# Fitting an antibody to the helices of a WXG100 protein

A helical surface that mixes charged and polar side chains with small nonpolar patches poses a chemical problem: a binder must cover the patches while giving any polar group it buries a partner in place of water. Here that surface belongs to a bacterial WXG100 family type VII secretion target, and the binder is an antibody Fv.

Target sequence: MAKAIMDPEDVRNFANELGRIHDELQQNLTNLQAKFSALGETWEDQEHEKFAEEFRAGVKGLKRFLEFAGKQVPFLLRKAQRIEDYLKQR

Starting design: VH: EVQLLESGGGLVQPGGSLRLSCAASGFIFFFYAMSWVRQAPGKGLEWVSSIGGFGIRTYYADSVKGRFTISRDNSKNTLYLQMNSLRAEDTAVYYCARISLIGTGDPDGEDVWGQGTTVTVSS VL: QAVLTQPASLSASPGASASLTCTLRSGSGARISIVYWYQQKPGSPPQYLLRYANKSFKQQGSGVPSRFSGSKDASANAGILLISGLQSEDEADYYCMILHNNSLVFGGGTKLTVL

All structures and binding effects below are computed rather than measured, and may be mistaken. The prefixes H: and L: mark the binder's heavy and light chains, while target residues have no prefix. Numbering is sequential along each chain.

## 1. H:R57→M

Problem: H:R57, in CDR-H2, forms a salt bridge with E24. Does swapping it for methionine weaken predicted binding?

Solution: No, predicted binding looks unaffected, and the start remains the working design. Methionine gives up the charge pair and rests against D23, while L:I34 gains contact with S37. The salt bridge appears dispensable.

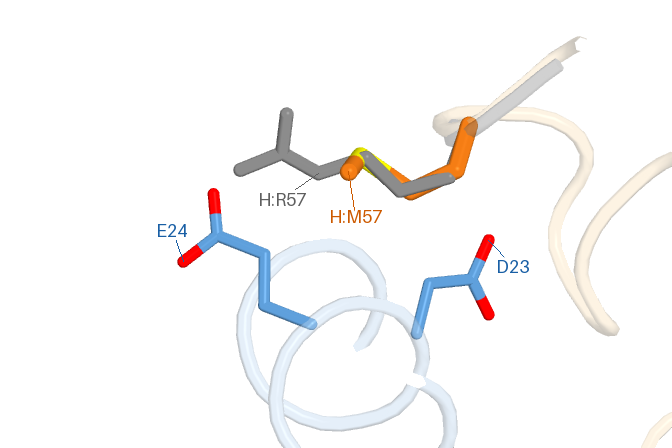
H:R57→M beside D23 and E24, with the old side chain gray, the new one orange and target residues blue. Dashes in these pictures mark polar contacts in a single prediction; some don't hold up in repeat predictions, and the text doesn't count them.

## 2. H:G53→L/L:N54→D

Problem: The backbone of H:G53 in CDR-H2 hydrogen-bonds to D23 and Q26, while L:N54 in CDR-L2 grazes S37 and H48. Do leucine and aspartate, respectively, leave modelled binding better or worse?

Solution: Far worse, by prediction, and both are dropped. No reliable bound structure emerges. Leucine may crowd a turn that needs glycine's small size, but the aspartate could also be responsible.

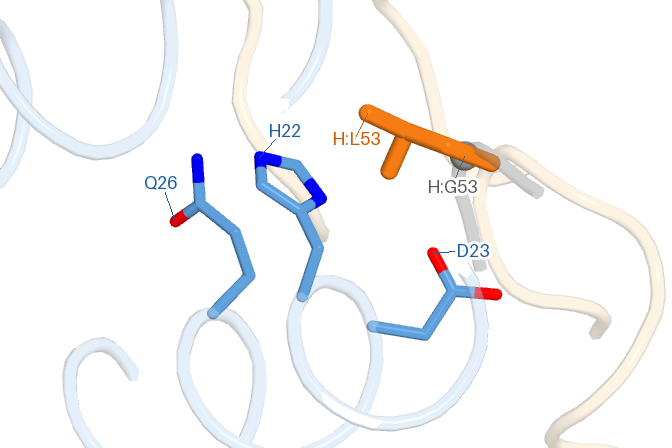
H:G53→L with target residues H22, D23 and Q26.

## 3. H:F54→S

Problem: H:F54, in CDR-H2, lies against G19 and H22 and bonds to D23 through its backbone. What does serine do to the interaction?

Solution: It loosens the predicted interaction, so phenylalanine stays. The new contacts cannot be placed with confidence. Glycine leaves a shallow hollow on a helix, and serine is probably too small and polar to cover the one at G19.

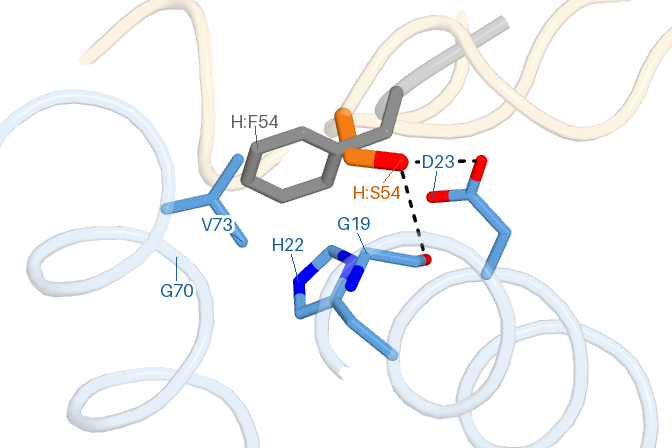
H:F54→S with target residues G19, H22, D23, G70 and V73.

## 4. L:I32→K/L:S56→W

Problem: L:I32 in CDR-L1 has no lasting target contact, and L:S56 in CDR-L2 makes a backbone hydrogen bond to R56. How does a design with lysine and tryptophan here stack up against the working design?

Solution: Roughly level in predicted binding, so neither is kept. Lysine reaches A38, and tryptophan covers H48, E49 and A52 while retaining the backbone bond. Elsewhere, H:R57 loses its salt bridge. Touching more surface need not mean holding it better.

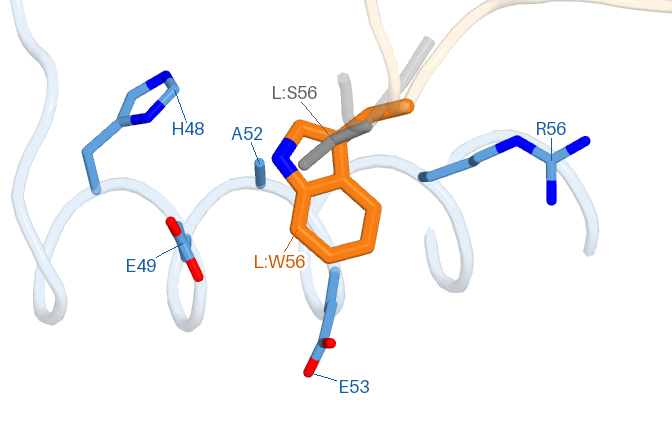
L:S56→W with target residues H48, E49, A52 and R56.

## 5. H:F54→N

Problem: Asparagine replaces the H:F54 ring that sits on G19 and H22. Would one anticipate a drop in predicted binding?

Solution: Yes, predicted binding is much weaker, and the swap is discarded. The bound arrangement is uncertain. Asparagine is larger than serine yet does not rescue the position, suggesting that a broad nonpolar face matters.

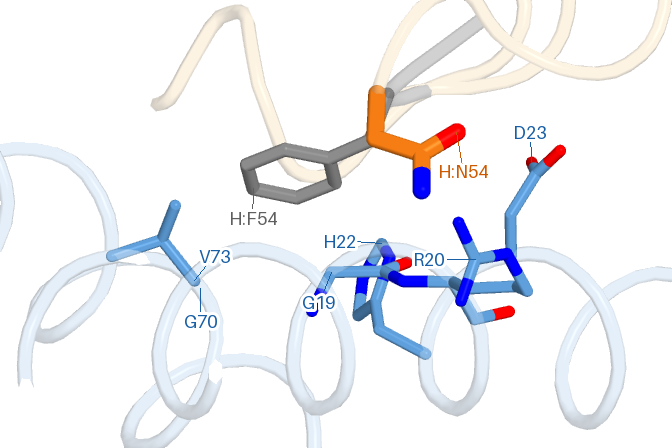
H:F54→N with target residues G19, R20, H22 and D23.

## 6. H:Y59→L

Problem: H:Y59, in CDR-H2, only brushes Q27. Is a leucine variant expected to keep, gain or lose binding?

Solution: It is expected to keep it, and the working design stands. Leucine brushes Q27 too, as might be expected at a peripheral position. Shifts elsewhere, including a new salt bridge from L:R31 to E41, bring no net benefit.

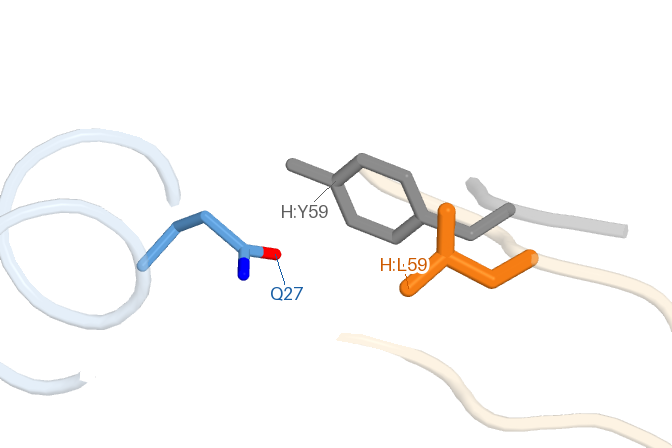
H:Y59→L beside target residue Q27.

## 7. L:S33→W

Problem: L:S33, in CDR-L1, makes glancing contact with A34 and S37. Does tryptophan weaken computed binding?

Solution: Yes, the prediction is that it does, so serine stays. There is no dependable structure to explain why. With the target helix already close, the large indole ring may lack room.

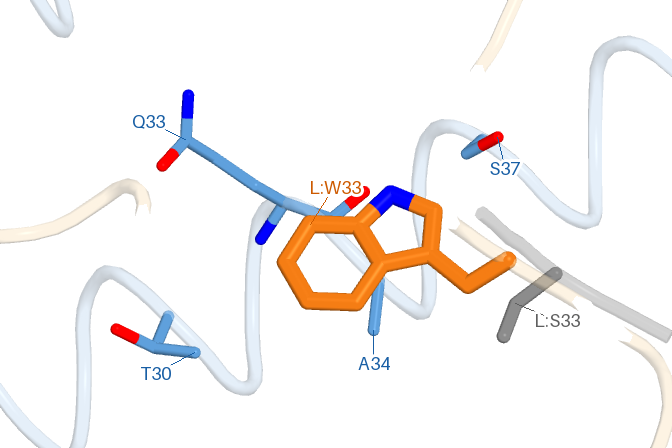
L:S33→W with target residues T30, Q33, A34 and S37.

## 8. H:A33→L

Problem: H:A33, in CDR-H1, sits just within reach of Q26. Does leucine leave predicted binding better or worse?

Solution: Neither; computed binding is about equal, and alanine is retained. Leucine still only skims Q26, so its extra carbons seem to find nothing useful to cover.

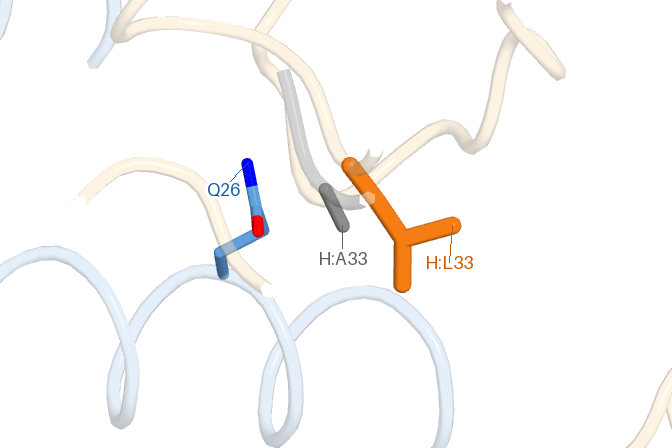
H:A33→L beside target residue Q26.

## 9. H:I56→F

Problem: H:I56, in CDR-H2, rests on R20 and D23, with a backbone hydrogen bond to D23. What does phenylalanine do to the interaction?

Solution: It greatly tightens the predicted interaction, and this becomes the working design. The residue keeps its contacts and extends to N16 and G19. A flat ring probably covers the glycine hollow and neighbouring side chains better than branched isoleucine. Some contacts elsewhere lapse, including the bond from L:S56 to R56.

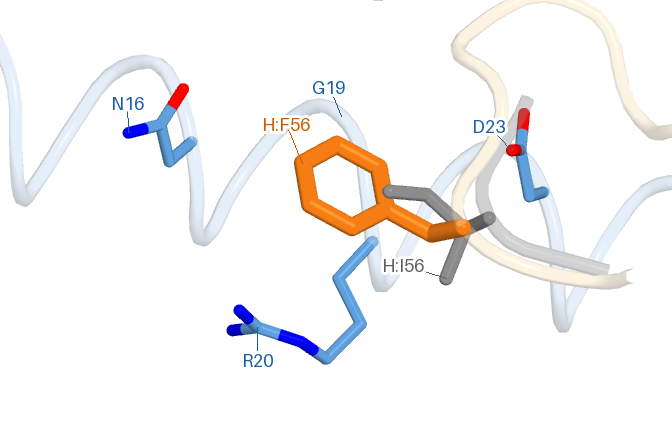
H:I56→F with target residues N16, G19, R20 and D23.

## 10. H:F30→G/H:Y32→R

Problem: In CDR-H1, H:F30 now lies over G70, K71 and P74, and H:Y32 grazes Q26. How does a design with glycine and arginine here compare with the working design?

Solution: Predicted binding is roughly level, and neither swap is adopted. Neither new residue holds a steady contact, but H:F31 picks up G70, which may help offset the missing ring.

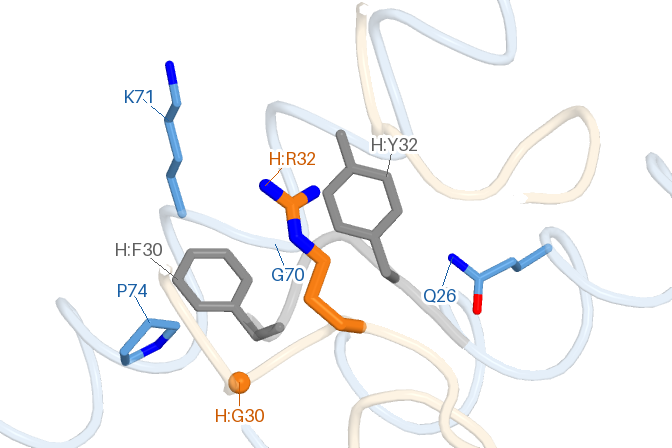
H:F30→G/H:Y32→R with target residues Q26, G70, K71 and P74.

## 11. H:F30→Q/L:I32→Y

Problem: Glutamine replaces H:F30 over G70, K71 and P74, and tyrosine replaces L:I32, which lightly touches A38 and E41. Is this variant expected to bind less well than the working design?

Solution: No, comparable binding is predicted, leaving the working design unchanged. Glutamine touches G70 and hydrogen-bonds to its backbone, while tyrosine merely brushes A38. Again, the H:F30 ring seems optional.

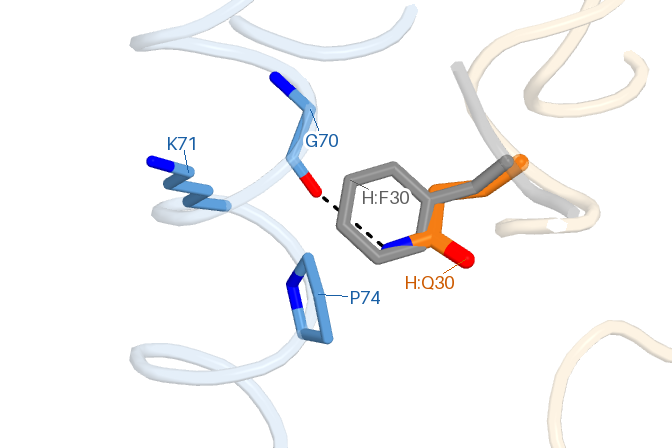
H:F30→Q with target residues G70, K71 and P74.

## 12. H:R57→H/H:D108→W

Problem: H:R57 now leans on D23 and E24, and H:D108 in CDR-H3 forms a salt bridge with K63. With histidine and tryptophan in their places, is binding expected to hold, rise or fall?

Solution: It is expected to hold, and the pair is not carried forward. Histidine touches D23, E24 and Q27, and tryptophan lies against K63. Contact with lysine's hydrocarbon stem may compensate for the lost charge pair.

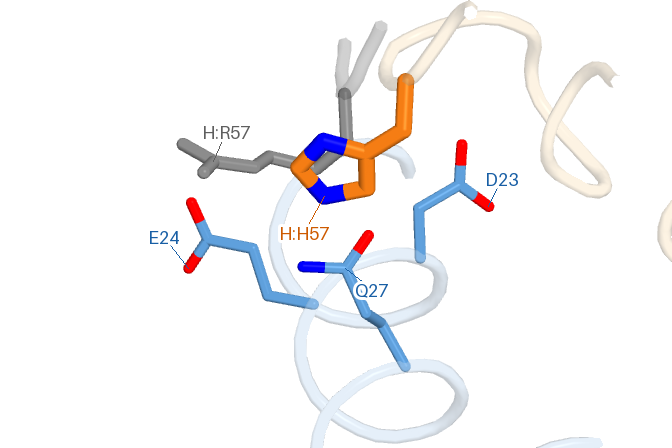
H:R57→H with target residues D23, E24 and Q27.

## 13. H:F54→R/H:D106→W

Problem: H:F54 now spans G19, H22, G70 and V73, while H:D106 in CDR-H3 has no steady partner. Do arginine and tryptophan, respectively, weaken modelled binding?

Solution: Yes, predicted binding falls sharply, and both are dropped. Arginine retains the backbone bond and touches G19, H22, D23 and V73, but not G70; tryptophan reaches K63 and E67. The contacts alone do not explain the fall. Burying a charge in the ring's place may be costly, consistent with the serine and asparagine results, though tryptophan's share is unknown.

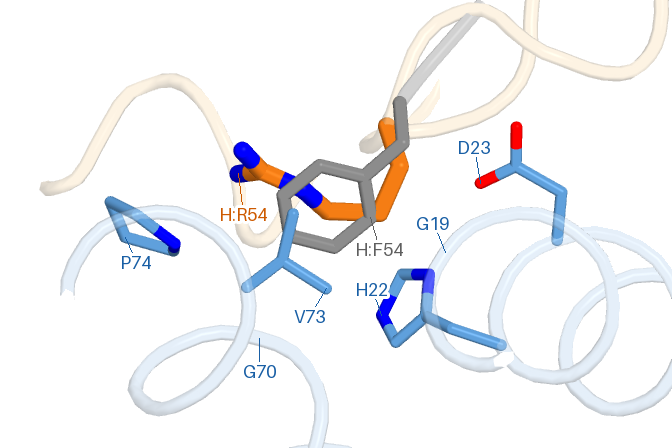
H:F54→R with target residues G19, H22, D23, G70 and V73.

## 14. H:F31→L/L:N54→L

Problem: H:F31, in CDR-H1, now touches K71 and bonds to Q26 through its backbone, while L:N54 skims S37. Does leucine at both positions leave computed binding better or worse?

Solution: Better, by prediction, and both swaps join the working design. H:L31 keeps the backbone bond and settles against E67 and G70, while L:L54 covers F36 and G40. Elsewhere, H:G103 gains a backbone bond to Q33 and H:D106 a salt bridge with K63. Leucine plausibly suits both glycine-containing patches, but neither swap can be credited alone.

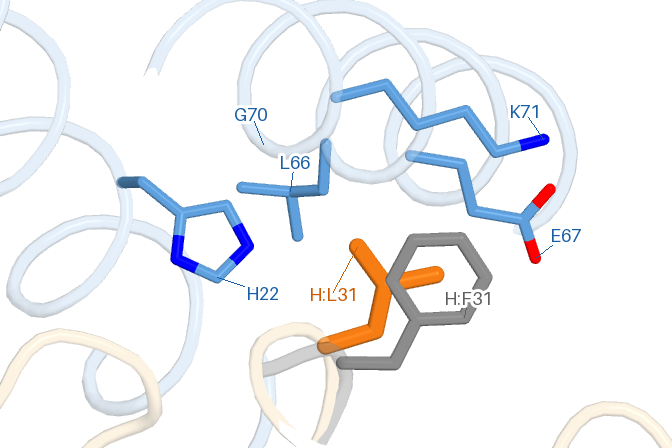
H:F31→L with target residues L66, E67, G70 and K71.

## 15. L:S33→T/L:L54→M

Problem: L:S33 now rests on A34, and L:L54 on F36 and G40. What do threonine and methionine, respectively, do to the interaction?

Solution: Nothing notable; the predicted interaction holds, and the working design stays. Threonine keeps A34, methionine meets F36, S37 and H48, and L:K72 loses its hydrogen bond to S37. Both swaps are probably tolerated because they roughly preserve size and character.

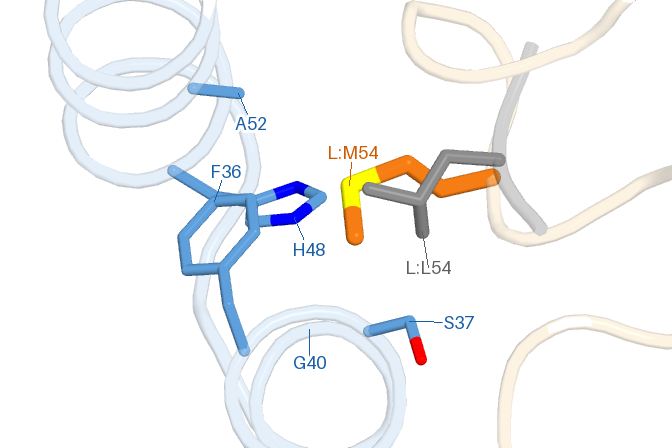
L:L54→M with target residues F36, S37, G40 and H48.

## What this target wants from a binder

Design 14 ranks best overall, carrying H:F31→L/H:I56→F/L:N54→L. It is predicted to bind far better than the start, although its modelled interface is only moderately certain.

Final design: VH: EVQLLESGGGLVQPGGSLRLSCAASGFIFFLYAMSWVRQAPGKGLEWVSSIGGFGFRTYYADSVKGRFTISRDNSKNTLYLQMNSLRAEDTAVYYCARISLIGTGDPDGEDVWGQGTTVTVSS VL: QAVLTQPASLSASPGASASLTCTLRSGSGARISIVYWYQQKPGSPPQYLLRYALKSFKQQGSGVPSRFSGSKDASANAGILLISGLQSEDEADYYCMILHNNSLVFGGGTKLTVL

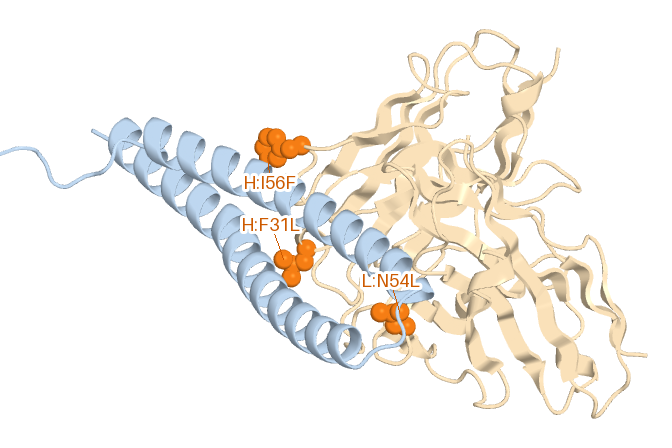
The final complex, with the target pale blue, the binder pale orange and side chains that differ from the start as orange spheres.

The predictions favor an interface anchored by CDR-H2, with the backbone from H:G53 to H:F56 hydrogen-bonded to D23 and aromatic rings at H:F54 and H:F56 around G19. They also favor H:L31 near G70 together with L:L54 near F36, where methionine appears acceptable too. A small side chain, serine or threonine, suits L:S33.

They disfavor polar replacements for H:F54 and a bulky ring at L:S33. Glycine is the cautious choice at H:G53, although that evidence comes from a paired swap. H:F30, H:R57, H:Y59 and H:D108 tolerate the swaps tried, so predicted binding seems to depend more on well-fitted nonpolar side chains at a few positions than on any particular salt bridge.